A glutamine set among hydrophobic side chains marks this site on Topoisomerase I damage affected protein 2 from Rhodotorula. The starting 63-residue minibinder pairs a strand with the target's sheet and lays a helix beside it. All structures and outcomes here are computed, and none has been confirmed by experiment.

Target: MLSGSRSPPLSDNSHSPTAASAAASPKPRRDFNAELLRPYLKRLLGAPQITGAVWERDADVLGKRAEEMAGEVKRRMVDLEPAGYKYLCQVSVAERGPGVRGGGAGRAFLSAFWDPTSDVCVSEVYQNDSVVVTILAVAIRIQY

Starting binder: MKTLKVRPPSDDGKGYQIIGAFNLDPQSEEDIELLEELVREHNEALGLPVPDDFEIEEEEEEN

The first mutant, E41R/L48I, alters the binder's helix residue E41, which rests on target F109, and its loop residue L48, which grazes target S92 and A94. The complex is predicted to be looser than with the starting design. No reliable pose emerges, so contacts cannot explain the loss.

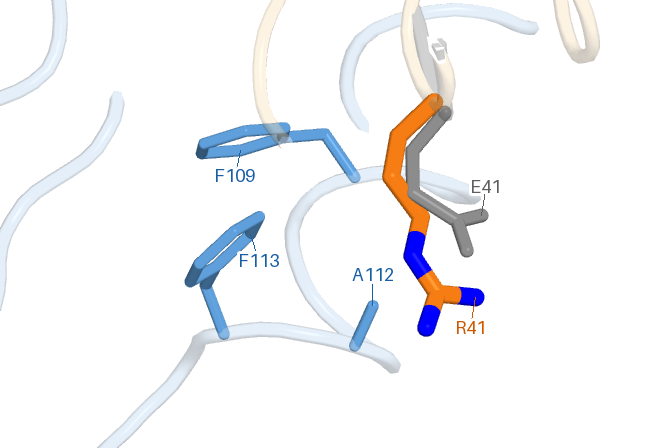
E41R beside target F109, A112 and F113, with the old side chain gray, the new one orange and the target blue. These views use one predicted model apiece and draw its polar contacts as dashes; some don't hold up in repeat predictions, and the text doesn't count them.

Y16Q/I18A edits the pairing strand, where Y16 lies against target A94 and I18 against Q90 and S92. Given these edits, the model expects essentially unaltered binding. Both replacements make only glancing contact, but binder N43 gains a hydrogen bond to target Q90, which may compensate.

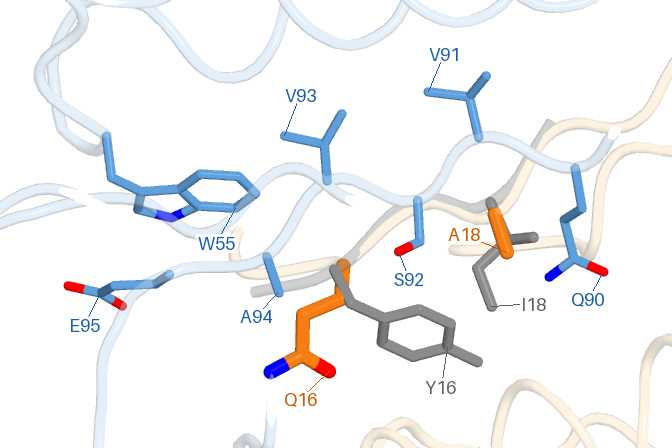
Y16Q/I18A with target W55 and Q90 through E95.

L35V/E37I changes helix residues that touch target L88 and F113, respectively. It may leave the binder about equally potent. V35 hardly reaches L88 while I37 keeps the F113 contact, suggesting some latitude here.

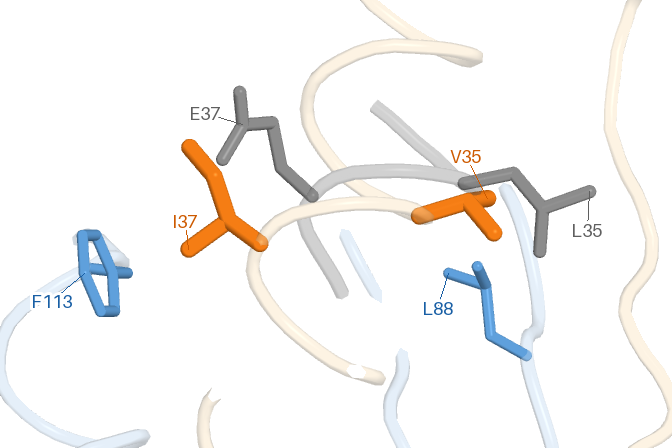
L35V/E37I with target L88 and F113.

V39N/G47Y replaces V39, which brushes target Q90, and G47, a loop glycine near target G99 and R101. It is predicted to weaken binding greatly. The pose becomes uncertain; a polar group in the helix or a ring in the loop could disturb the fold.

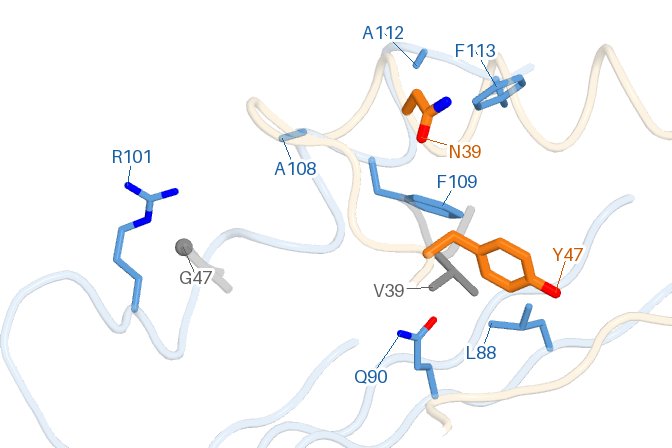
V39N/G47Y overlaid on the earlier pose, near target L88, Q90, R101 and F109.

I19S/L38V shrinks I19, which contacts target A66 and E67 and pairs with V91, and L38, which sits on target L88 and F109. It seems to leave predicted affinity intact. These contacts all survive, and strand pairing, being a backbone interaction, need not require a large side chain. The starting binder remains the working design.

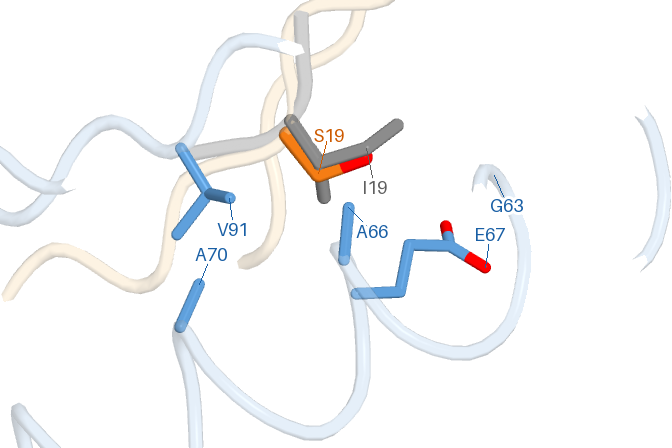
I19S with target G63, A66, E67, A70 and V91.

In G20E/E36K, the strand glycine only skims target A70, C89 and Q90, and E36 has no lasting contact. The thing to know about this pair is that it greatly strengthens the modelled interaction, and it becomes the working design. E20 lies against target A70 and G71, forms a salt bridge with K74 and pairs with C89, while K36 stays off the interface. The strand slips by one residue: binder K14 now pairs with target E95, and Y16 with V93. E20 and the new register plausibly explain the gain, though neither edit is tested alone.

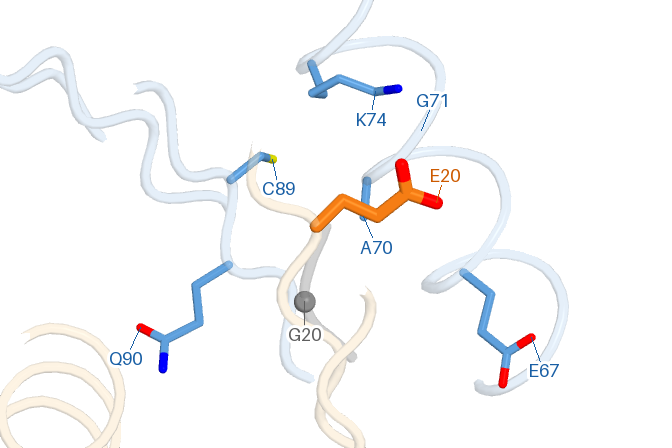
G20E with target E67, A70, G71, K74, C89 and Q90.

D11K/L24T/A45S changes D11, which has no stable partner, L24, on target K86 and L88, and A45, just reaching target A105. The complex is predicted to be tighter, and all three edits join the working design. In a shifted pose, T24 nestles against target V78 and P82 and hydrogen-bonds to the P82 backbone. Threonine's methyl and hydroxyl would suit this partly polar corner, though K11, without contacts, and S45, grazing target F109, may contribute.

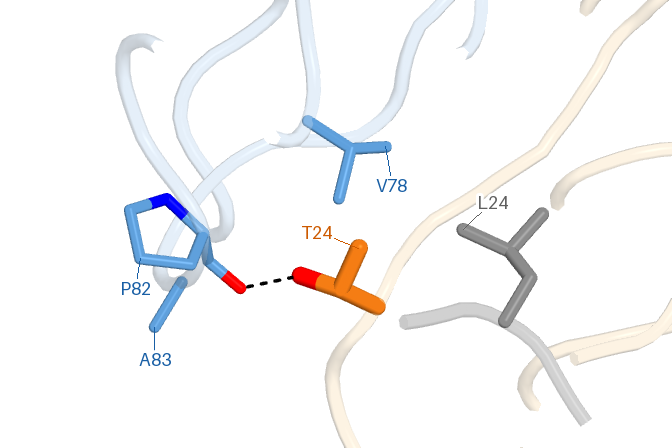
L24T with target V78, P82 and A83, the old binder overlaid on the new pose.

G15P/L35F replaces a strand glycine lightly touching target W55, V93 and A94, and a leucine now on target K86. The model expects sharply diminished binding. The binder docks differently, with F35 on target L88 and V138 and P15 barely reaching E95. Proline lacks a backbone NH and may distort the pairing strand.

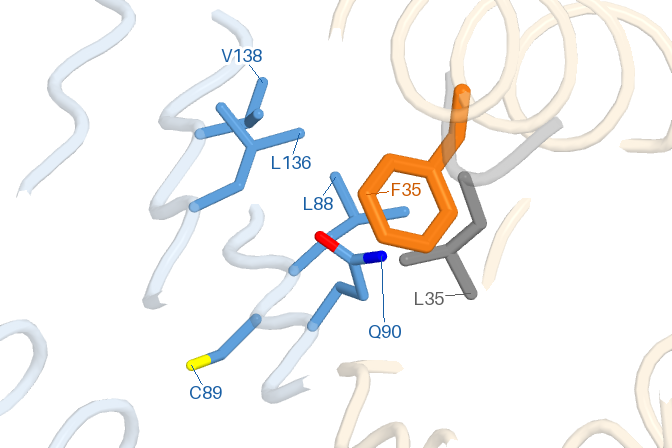
L35F with target L88, Q90, L136 and V138, the old binder overlaid on the new pose.

E41R/E61D edits E41, now against target A112 and F113, and E61, which has no persistent contact. It may render the binder more potent, by prediction, and is carried into the working design. R41 rests on F113 and D61 stays unengaged, so the contacts do not explain the gain. E41R also appeared in the first, weaker mutant, so its partner edit or the surrounding pose probably matters.

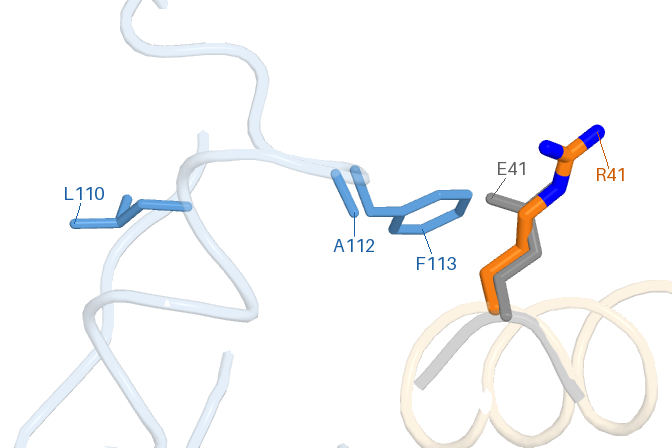
E41R with target L110, A112 and F113.

N23V/R41V puts valine in place of N23, on target K86, and R41, on target F113. It weakens computed binding. In a different pose, V23 meets target L88 and V41 meets A108, F109 and F113. These hydrophobic contacts apparently do not make up for leaving the earlier arrangement.

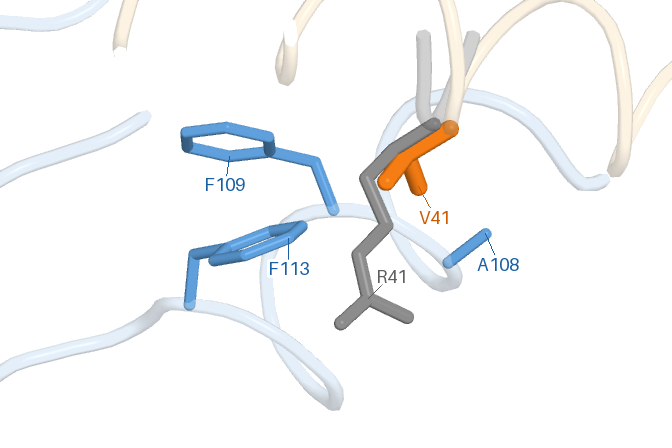
R41V with target A108, F109 and F113, the old binder overlaid on the new pose.

G15I/I19A enlarges the glycine near target W55 and trims I19, now on target L88 and Q90. It seems to diminish predicted affinity severely. I15 contacts target S92 and A94, A19 keeps only Q90, and the pose shifts, costing binder Q17 its hydrogen bonds to Q90 and S92. Redistributing bulk along the strand may unseat it.

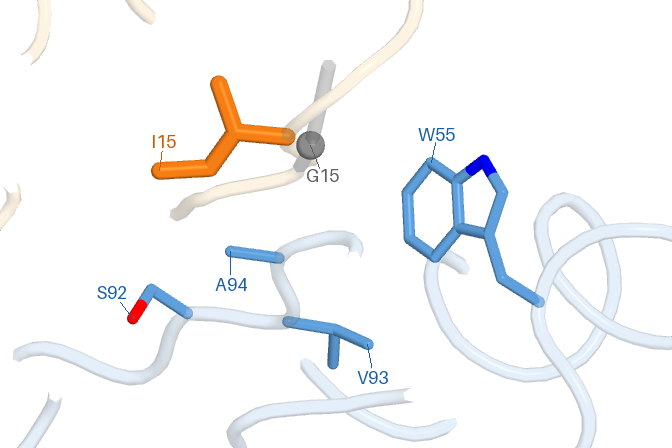
G15I with target W55, S92, V93 and A94.

G13P/T24E alters G13, a loop residue without a regular partner, and T24, which touches target V78 and P82 and hydrogen-bonds to the backbone of P82 and A83. The modelled interaction is much weaker. The binder shifts, P13's backbone bonds to target W55, and E24 merely brushes Y85. Glutamate is probably too long, and lacks the hydrogen-bond donor, to fill threonine's role.

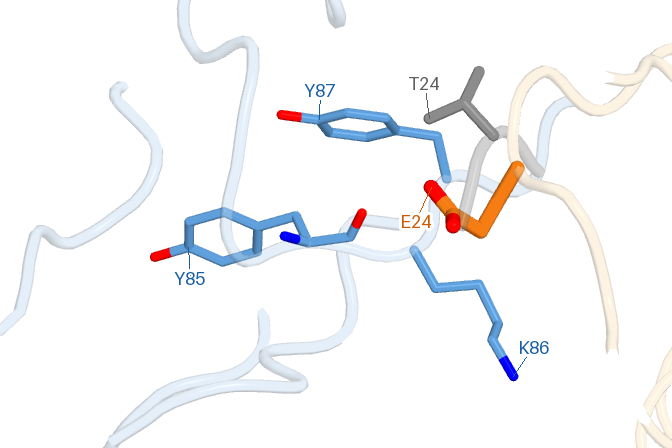
T24E with target Y85, K86 and Y87, the old binder overlaid on the new pose.

R7L/E20D/F22L changes three contacts: R7 forms a salt bridge with target E67, E20 sits on A70 close to E67's like charge, and F22 lies against K74, M77, V78 and Y87. The complex is likely far looser in the model. The pose moves, and although D20 bridges to K74, L7 loses E67 and L22 loses side-chain packing on M77 and Y87. The missing charge and ring are both plausible causes.

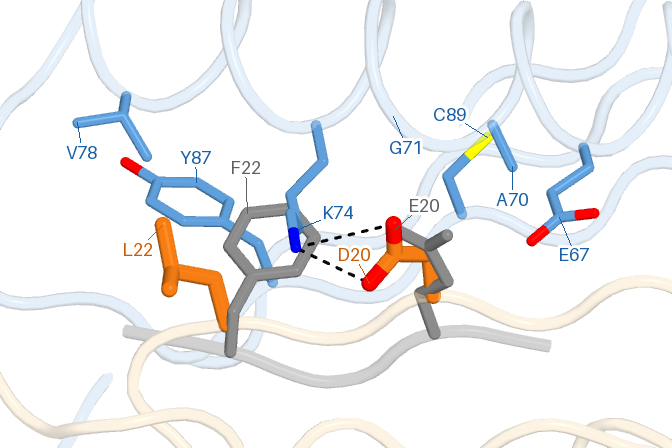
E20D/F22L with target E67, A70, K74, V78, Y87 and C89.

T24E/S45A edits the threonine at target P82 and the serine that skims target F109 and A112. Given this pair, expected binding falls steeply. The pose shifts, A45's backbone bonds to target R101, and E24 holds no contact. Two large losses sharing T24E point toward the threonine's importance.

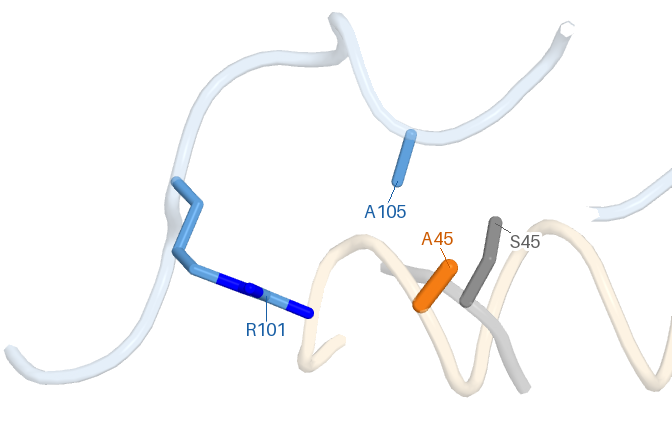
S45A with target R101 and A105, the old binder overlaid on the new pose.

A21L/L34E replaces A21, barely in contact with target Y87 and L88, and L34, which leans on target K86. It may make the binder far less potent in the model. L21 reaches L88, but E34 forms no salt bridge with K86 and loses the contact. Crowding at 21 or lost hydrophobic packing at 34 could be responsible.

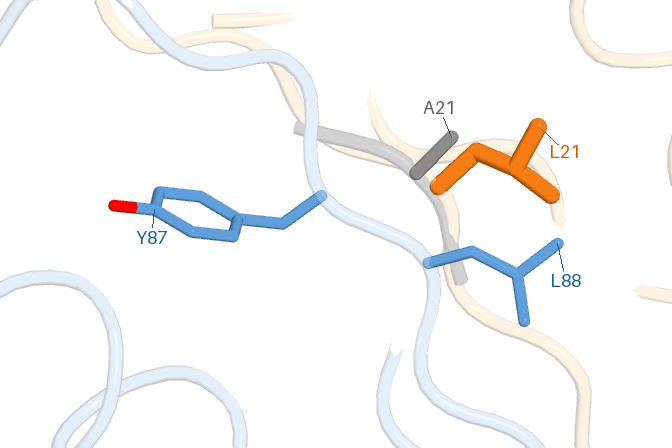
A21L with target Y87 and L88.

R7N/F22L/V39A removes the arginine paired with target E67, the ring on target M77 and Y87, and a valine grazing target L88. It is predicted to weaken binding substantially, and no dependable pose results. R7 and F22 again change together, so their contributions cannot be separated.

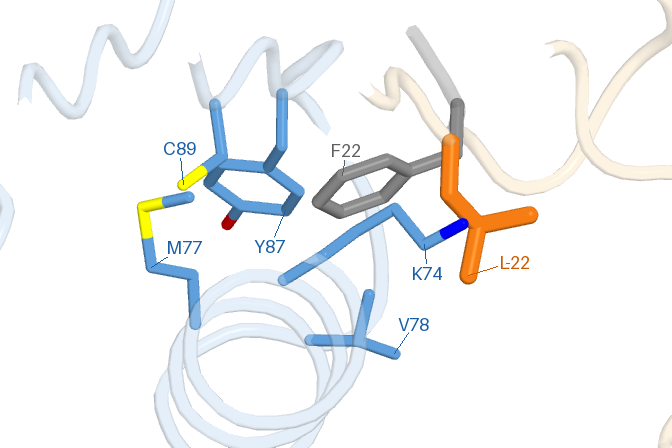
F22L with target K74, M77, V78, Y87 and C89.

A21R/L48W enlarges two marginal contacts, A21 by target Y87 and L88 and L48 by target Q90. It seems to cut predicted affinity heavily. The placement is too uncertain to read, though neither position may have room for such bulk.

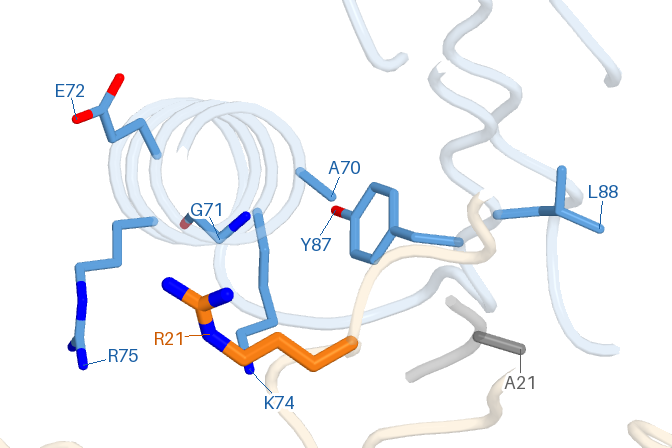
A21R overlaid on the earlier pose, near target K74, R75, Y87 and L88.

G15I/V39S changes the glycine beside target W55, V93 and A94 and the valine at the edge of target L88. The pair markedly weakens the computed interaction. I15 contacts A94 and S39 hydrogen-bonds to target Q90, but the pose shifts and binder T24 leaves target V78. Each mutant replacing G15 has fared badly, suggesting that glycine helps seat the strand.

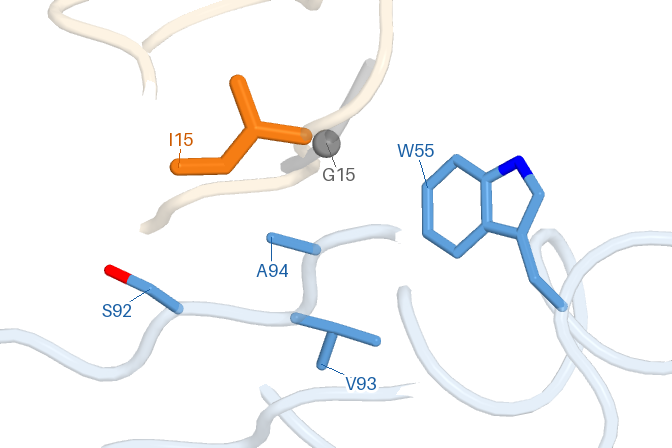
G15I with target W55, S92, V93 and A94.

K14Y/A21G/N23S edits K14, held to target E95 by backbone pairing and a salt bridge, A21, near target Y87 and L88, and N23, on target K86. The complex is predicted to be much looser. G21 and S23 keep similar contacts, whereas Y14 leaves E95 and only grazes V93 and A94. Losing that anchor is a likely cause, though glycine at 21 could also loosen the strand.

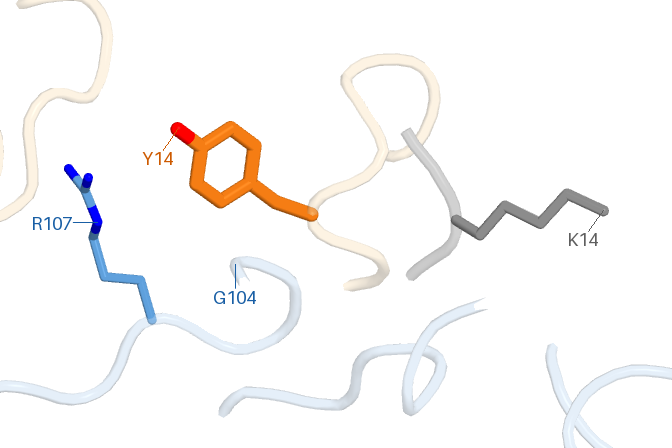
K14Y with target G104 and R107, the old binder overlaid on the new pose.

The best design overall is the working design, carrying D11K/G20E/L24T/E36K/E41R/A45S/E61D. It has a confidently modelled interface and is predicted to bind far better than the start.

Final binder: MKTLKVRPPSKDGKGYQIIEAFNTDPQSEEDIELLKELVRRHNESLGLPVPDDFEIEEEEDEN

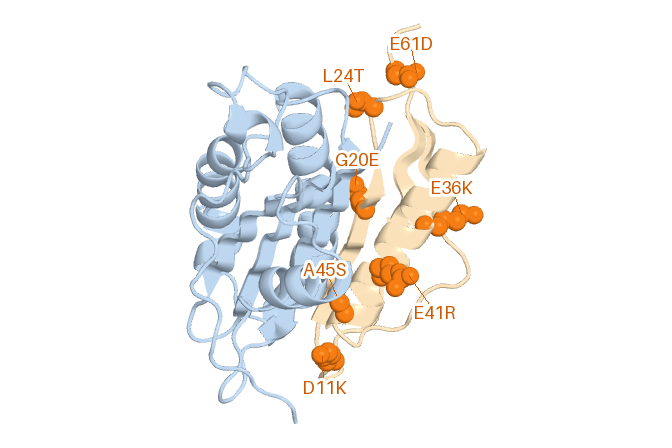
The final complex, with the target pale blue, the binder pale orange and side chains that differ from the start as orange spheres.

The predictions favor a strand paired in one register, with binder K14, Y16, I18, E20 and F22 bonded to the backbone of target E95, V93, V91, C89 and Y87, respectively. They favor an aromatic ring at 22 for target M77, V78 and Y87, and a short hydroxyl-bearing residue at 24 for the P82 loop. Charges are best matched: binder R7 to target E67, K14 to E95, D31 to K86, and E57 and E59 to K74, with E20 nearby. Binder Q17 and H42 supply hydrogen bonds to target Q90, while I19, L38, H42 and R41 cover the hydrophobic patch of L88, F109 and F113.

The predictions argue against replacing binder G15, A21 or V39, putting glutamate at 24, and giving up R7 and F22 together. These cautions all rest on combined edits, and the tolerance seen at 16, 18, 19, 35, 37 and 38 predates the register change. New contacts that come with a displaced strand deserve particular suspicion once that register is in place.